The target was the sulfur carrier subunit of molybdopterin synthase from Actinomycetes, a small protein that supplies sulfur for molybdenum cofactor synthesis. The site comprised a face of its beta sheet, the neighboring loops and the C-terminal tail.

Target sequence: MSDAPAEPAGMQVTVRYFAAACAAAGAESETVVVPAGTTVAGLVDRLAVRGTRLATVLSRCSYLRGGIAVRDGATALRPGDTVDVLPPFAGG

The starting design was a helical minibinder of 94 residues: PSEEEEMEEFFREALEAYRELKKAKEEGDEDAINEAFFDLIVVFLRVLRRFGAKALIELMEKVMENGVPASVFEALGSQFGDLISRYAEEDAAQ

A model of the two together, with the target as the first chain:
Amino acid sequence: MSDAPAEPAGMQVTVRYFAAACAAAGAESETVVVPAGTTVAGLVDRLAVRGTRLATVLSRCSYLRGGIAVRDGATALRPGDTVDVLPPFAGG
Amino acid sequence: PSEEEEMEEFFREALEAYRELKKAKEEGDEDAINEAFFDLIVVFLRVLRRFGAKALIELMEKVMENGVPASVFEALGSQFGDLISRYAEEDAAQ
Repeated sequence: MSDAPAEPAGMQVTVRYFAAACAAAGAESETVVVPAGTTVAGLVDRLAVRGTRLATVLSRCSYLRGGIAVRDGATALRPGDTVDVLPPFAGG
Repeated sequence: PSEEEEMEEFFREALEAYRELKKAKEEGDEDAINEAFFDLIVVFLRVLRRFGAKALIELMEKVMENGVPASVFEALGSQFGDLISRYAEEDAAQ
């Protein structure tokens, strides 16, 4: 059988950082491969491992998945999802 | 429902999100303040995706005429502008 399963165990998602989150991440966006079944909270945890500054900012952010508010971090990601990272908004 | 009726419903949703912002500010609840701002953005994104950027601008003008201070939009302007531009490109590509 020449077609042995060599597929990655994960799925590809795009993370987009805005404002202070962009400064903390050092990038406007990135593509991340995560295991199937990874939630938004799980993705955030994986991003936070990269450094203390980013971890601190992410702990205060709001998230959109495909333009839809993430109210529960246990929301599952799907292949090809885009997650927007929005730091706390300045008040009036 | 007609498009005008849908826009009226989005207008009411935006005003309700602003009322929650006011309540959160009166209570001094920083987490609730941030949540109310986020709720307002979500309404705006729904209008953008449903009816496009021109309709969103009209909605924002209408809510300001009805008591939402410009400072709400100024606080969101730079980071929200980038978000709006990104979603407008996605809608045009569909």

All structures and effects on binding described here were computed by a predictive model, and none was measured at the bench.

The starting design served as the first baseline and met the target mainly through its second and fifth helices. Every substitution was made in the binder.

The first mutant combined N to Y at position 34 with Q to V at position 79. N34 had rested against target P88 and hydrogen-bonded to the backbone of target F89, a residue Q79 also touched. The calculation strongly disfavored the pair. It found no reliable placement for the binder, so disruption around the target's tail was plausible, but neither substitution could be singled out.

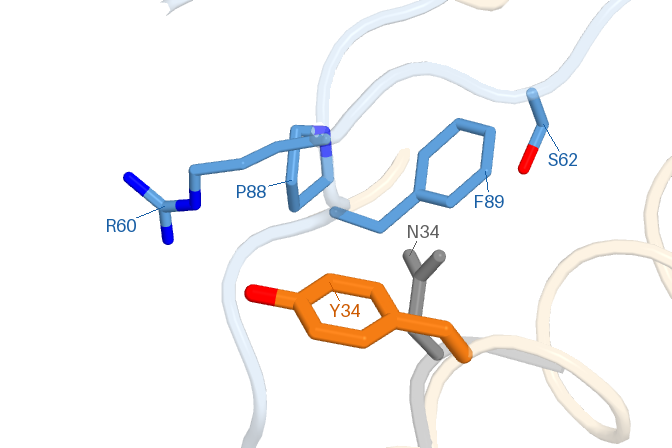
N to Y at position 34 is overlaid on the earlier pose near target R60, S62, P88 and F89, with the old side chain gray, the new one orange and target residues blue. The close-ups each come from a single predicted structure, whose polar contacts are dashed; the text goes by what most predictions agree on, which may be fewer bonds.

N to Q at position 34 was tried alone, lengthening the amide that met target P88 and the F89 backbone. Predicted affinity was essentially unchanged, and the baseline stood. Glutamine preserved both interactions and also leaned against F89, apparently an equivalent way of holding the tail.

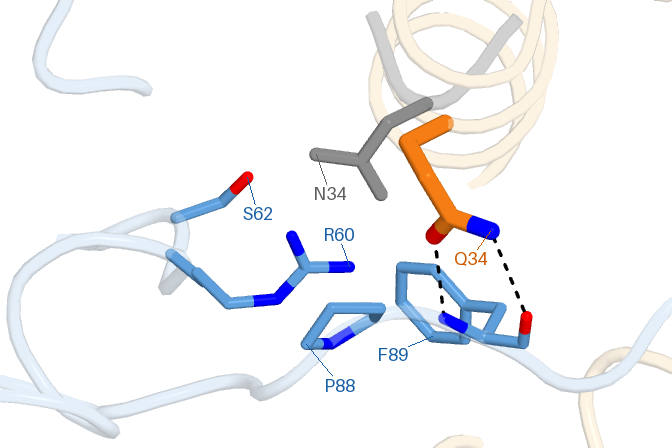
N to Q at position 34 is shown with target R60, S62, P88 and F89.

Next came E to W at position 35, which had no persistent target contact, and Q to F at position 79, beside target F89. This mutant underperformed in silico. W35 only grazed target V70 and R71, while F79 reached target F18, L86 and F89. Binder R49 lost its hydrogen bond to the target G66 backbone, suggesting that the added bulk shifted the fit.

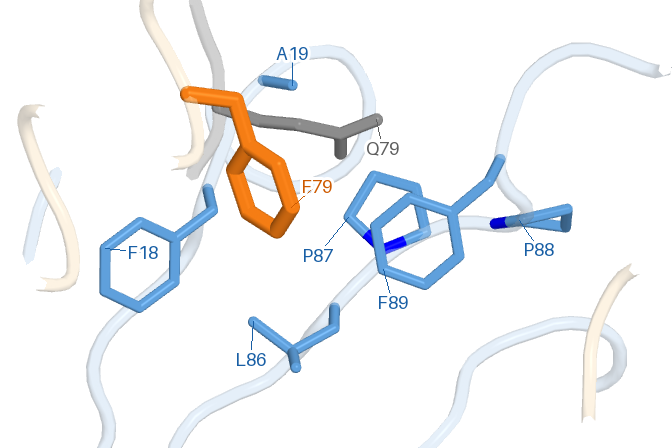
Q to F at position 79 is shown among target F18, L86 and F89.

N to S at position 34 was paired with V to Q at position 42, both on the second helix. N34 had held the target's tail, and V42 had sat against target A69. Predicted affinity decreased. Serine kept the tail contacts, and Q42 touched target I68 and A69 and bonded to the A69 backbone, but binder L76 came away from target F89. The new hydrogen bond may not have repaid that loss and the cost of partly burying an amide.

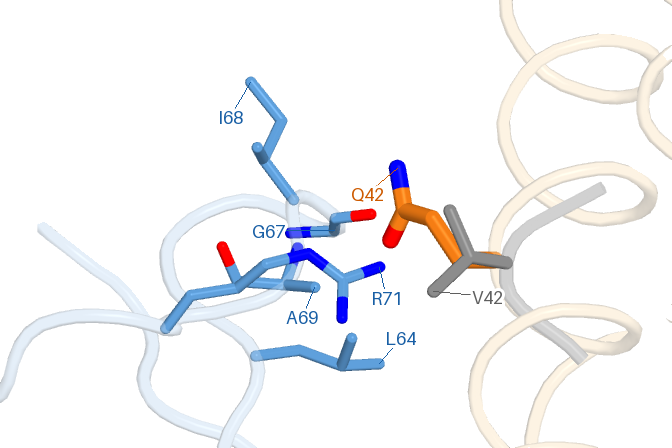
V to Q at position 42 appears beside target I68 and A69.

F to Y at position 37 added a hydroxyl to a ring lying against target F89. The mutant came out about level with the baseline in the prediction and was not kept. Tyrosine retained F89 and extended to target G91, so the hydroxyl seemed tolerated without contributing much.

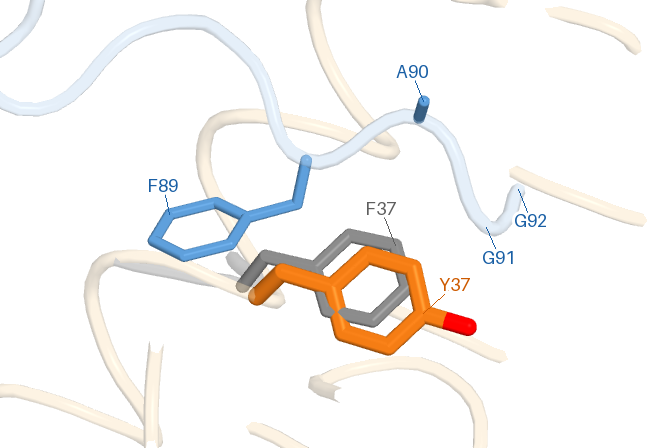
F to Y at position 37 is shown along target F89, A90, G91 and G92.

Another mutant carried F to L at position 37 and L to I at position 83. F37 had contacted target F89, and L83 had covered target F18, L64 and L86 on the sheet. The calculation showed no real preference, leaving the baseline in place. L37 still met F89, and I83 kept F18 and L86 while losing L64. Both positions appeared to accept some reshaping when the side chains stayed hydrophobic.

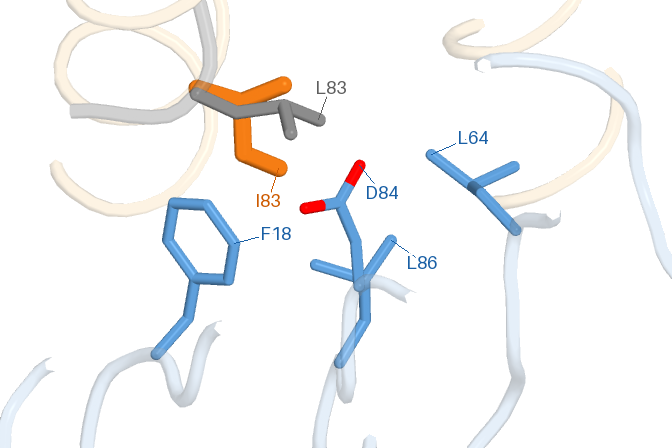
L to I at position 83 is shown with target F18, L64, D84 and L86.

On the fifth helix, Y to L at position 87 accompanied A to L at position 92. Y87 had lain against target G67 and hydrogen-bonded to its backbone and to target D84, whereas A92 had no lasting partner. The pair came out behind in the prediction. L87 merely brushed target R16, L92 remained unengaged, and binder I41 and L76 both lost target F89. Leucine cannot replace the tyrosine's hydrogen bonds, which was the likeliest explanation, though not an isolated one.

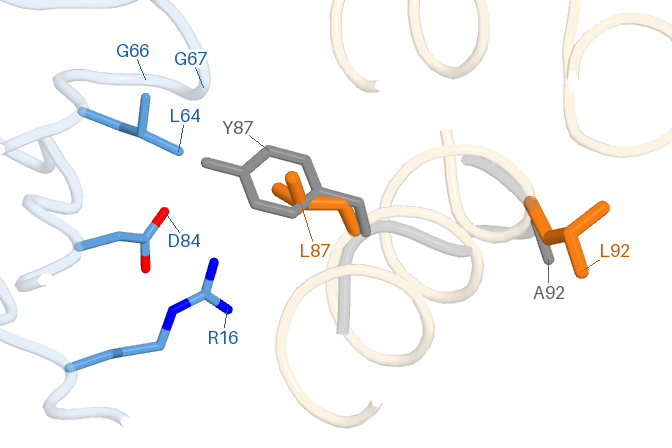
Y to L at position 87 and A to L at position 92 are shown with target R16, G67 and D84.

L to H at position 83 was then combined with R to E at position 86. L83 had occupied the hydrophobic patch of target F18, L64 and L86, and R86 had stood near the like charge of target R16. Predicted affinity fell sharply, and no dependable complex emerged. A polar histidine on that patch could have outweighed any benefit of the charge reversal, but their effects could not be separated.

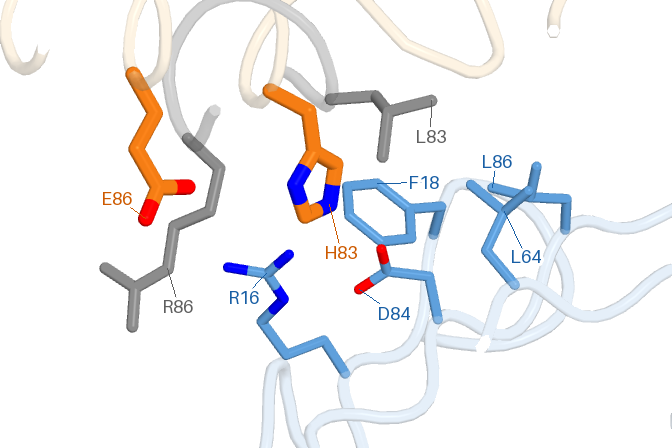
L to H at position 83 and R to E at position 86 are overlaid on the earlier pose near target R16, F18, L64 and L86.

The next mutant made L to S at position 76 and D to N at position 82. L76, on the fourth helix, had touched target F89, while D82 had only skimmed target F18. It underperformed badly in silico, with the binding arrangement left uncertain. A small polar serine may have removed support from the interface or the binder's own fold, although losing the charge at 82 could also have mattered.

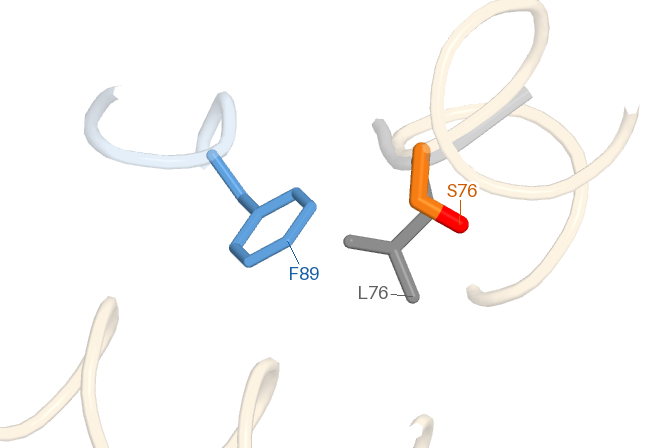
L to S at position 76 is shown with target F89.

D to K at position 39 came with Y to L at position 87. D39 had formed a salt bridge with target R71, and Y87 had bonded to target G67 and D84. This combination was heavily disfavored by the calculation, which could not settle on a docking geometry. The drop exceeded that of the earlier mutant containing L87, consistent with an extra penalty for facing an arginine with a lysine.

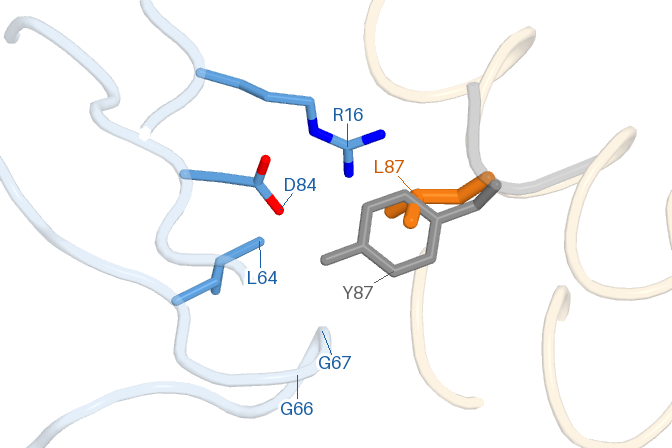
Y to L at position 87 appears with target R16, G67 and D84.

L to M at position 76 and D to E at position 82 altered the leucine against target F89 and the aspartate at the fringe of target F18. Predicted affinity increased, and this mutant became the baseline. M76 touched F89 only lightly, but E82 now lay against F18, and binder D31 gained a salt bridge with target R60. Glutamate's extra methylene may have supplied useful reach, though neither substitution was tested alone.

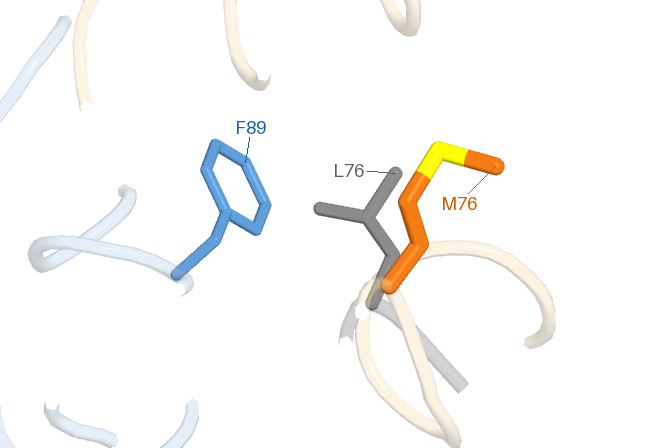
L to M at position 76 is shown with target F89.

On that background, N to Q at position 34 was joined by I to L at position 41. N34 had been touching target P88 and bonding to the target A90 backbone, and I41 had contacted target F89. The mutant outperformed the baseline in silico, and both substitutions were carried forward. Q34 lay along P88 and F89 and bonded to the F89 backbone, while L41 spanned target L86 and F89. Binder E82 gained a hydrogen bond to the target A19 backbone, although the D31 salt bridge and a contact between binder Q79 and target F18 disappeared. Since Q34 alone had been neutral on the earlier baseline, the gain probably involved leucine's shape or the combination.

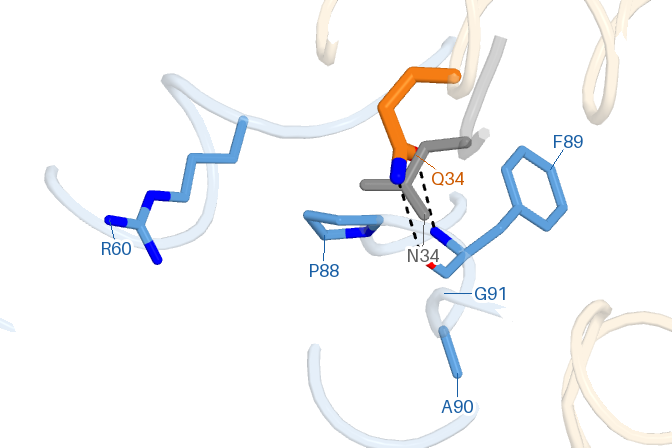
N to Q at position 34 is shown beside target P88, F89 and A90.

F to W at position 38 enlarged a ring nestled among target S62, L64, A69, R71, L86 and F89. It came out far behind in the prediction. Tryptophan kept most of those neighbors, exchanging R71 for target Y63, and binder L45 reached target L64. However, binder L41 lost target L86, and E82 lost its bond to target A19. The larger ring probably fitted this hollow poorly and displaced the surrounding contacts.

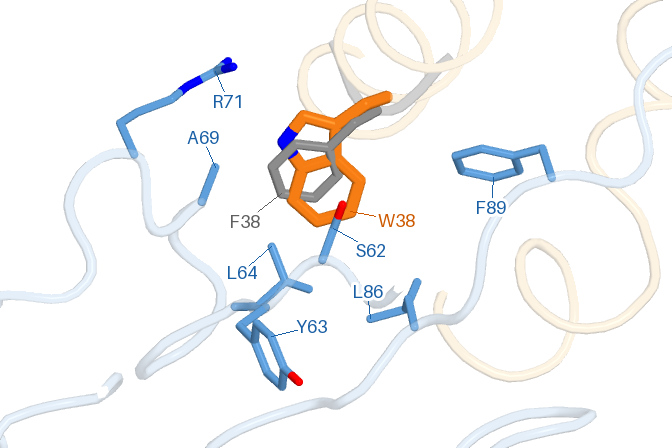
F to W at position 38 is shown among target S62, Y63, L64, A69, R71, L86 and F89.

E to K at position 20 and V to F at position 47 changed residues on the first and second helices that had no regular contact with the target. The calculation disfavored this mutant. Neither new side chain engaged the target, yet binder A75 and Q79 gained contacts on its tail, L41 lost target L86 and F89, and L45 lost target G67. Direct contacts did not explain the result, and altered helix packing was only a possibility.

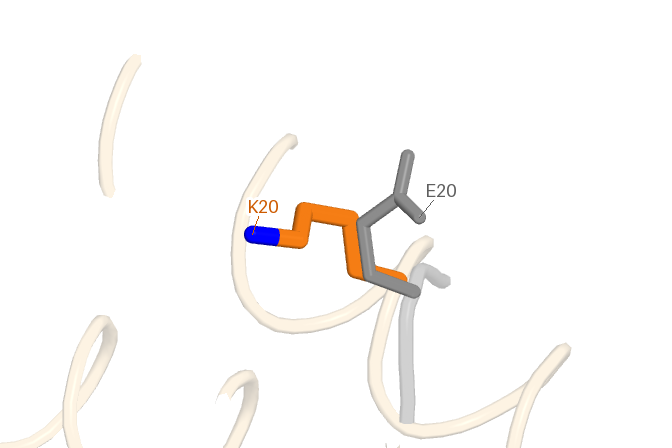
E to K at position 20 is shown with no target residue near enough to draw.

R to A at position 86 shortened a side chain that had touched target F18 while sitting close to target R16. The calculation favored it, making this the new baseline. Alanine still contacted F18, binder I33 reached target G92, and binder Q79 gained a hydrogen bond to the target P88 backbone. This substitution stood alone, and it most likely helped by removing repulsion between the arginines while preserving the nonpolar contact.

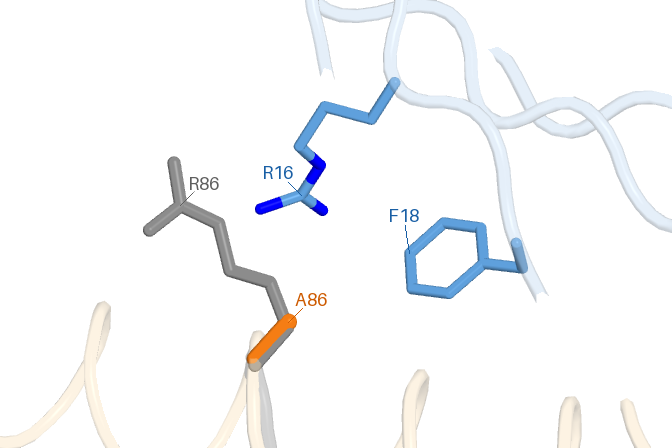
R to A at position 86 is shown with target R16 and F18.

F to Q at position 37 was tested with E to K at position 61. F37 had rested on target F89, while E61, on the third helix, had no stable target contact. Predicted affinity decreased steeply. Q37 still touched F89 and binder M76 closed against it, but binder Q34 and F38 both lost it, with Q34 bonding to the target R60 backbone instead. Given that tyrosine and leucine had been tolerated at 37, a loss of hydrophobic surface was a reasonable explanation, although K61 could have contributed.

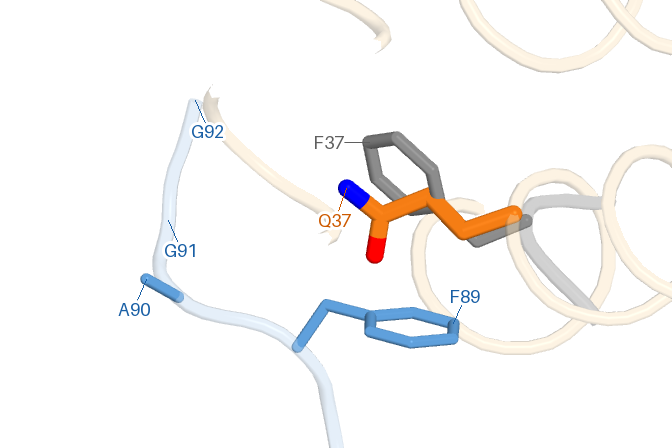
F to Q at position 37 is shown along target F89, A90, G91 and G92.

The best design overall therefore carried N to Q at position 34, I to L at position 41, L to M at position 76, D to E at position 82 and R to A at position 86. It came out far ahead of the start in the prediction, with a confidently modelled interface.

Final sequence: PSEEEEMEEFFREALEAYRELKKAKEEGDEDAIQEAFFDLLVVFLRVLRRFGAKALIELMEKVMENGVPASVFEAMGSQFGELISAYAEEDAAQ

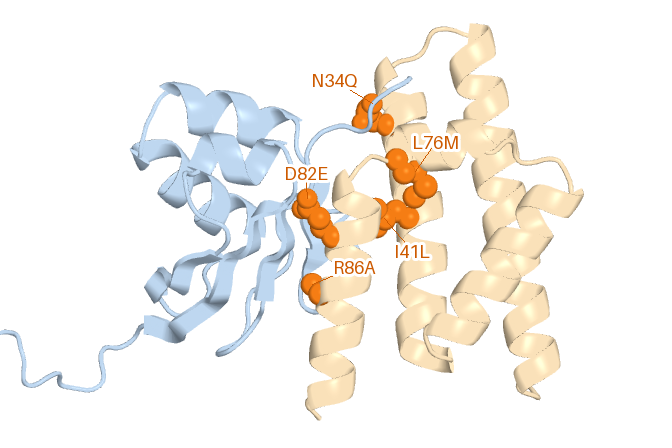
The whole final complex is shown with the target pale blue, the binder pale orange and side chains that differ from the start as orange spheres.

The predictions favored a binder that covered the target's hydrophobic sheet face and surrounded F89 in its tail. On the binder, that meant phenylalanine at 38, an aliphatic residue such as leucine or isoleucine at 83, and an aromatic residue or leucine at 37. Leucine at 41 bridged sheet and tail, and glutamate at 82 reached target F18 and A19, though each arrived with a partner substitution. Around this center, glutamines at 34 and 79 bonded to the tail backbone, R49 to the target G66 backbone, and Y87 to target R16, G67 and D84. Acidic residues at 39 and 90 matched target R71 and R16, and a small neutral residue suited 86.

The clearest things to avoid were tryptophan at 38 and arginine at 86. With less certainty, because they came in pairs, the predictions also argued against glutamine at 37 or 42, serine at 76, histidine at 83, hydrophobic replacements at 79, a positive charge at 39 and loss of the tyrosine at 87.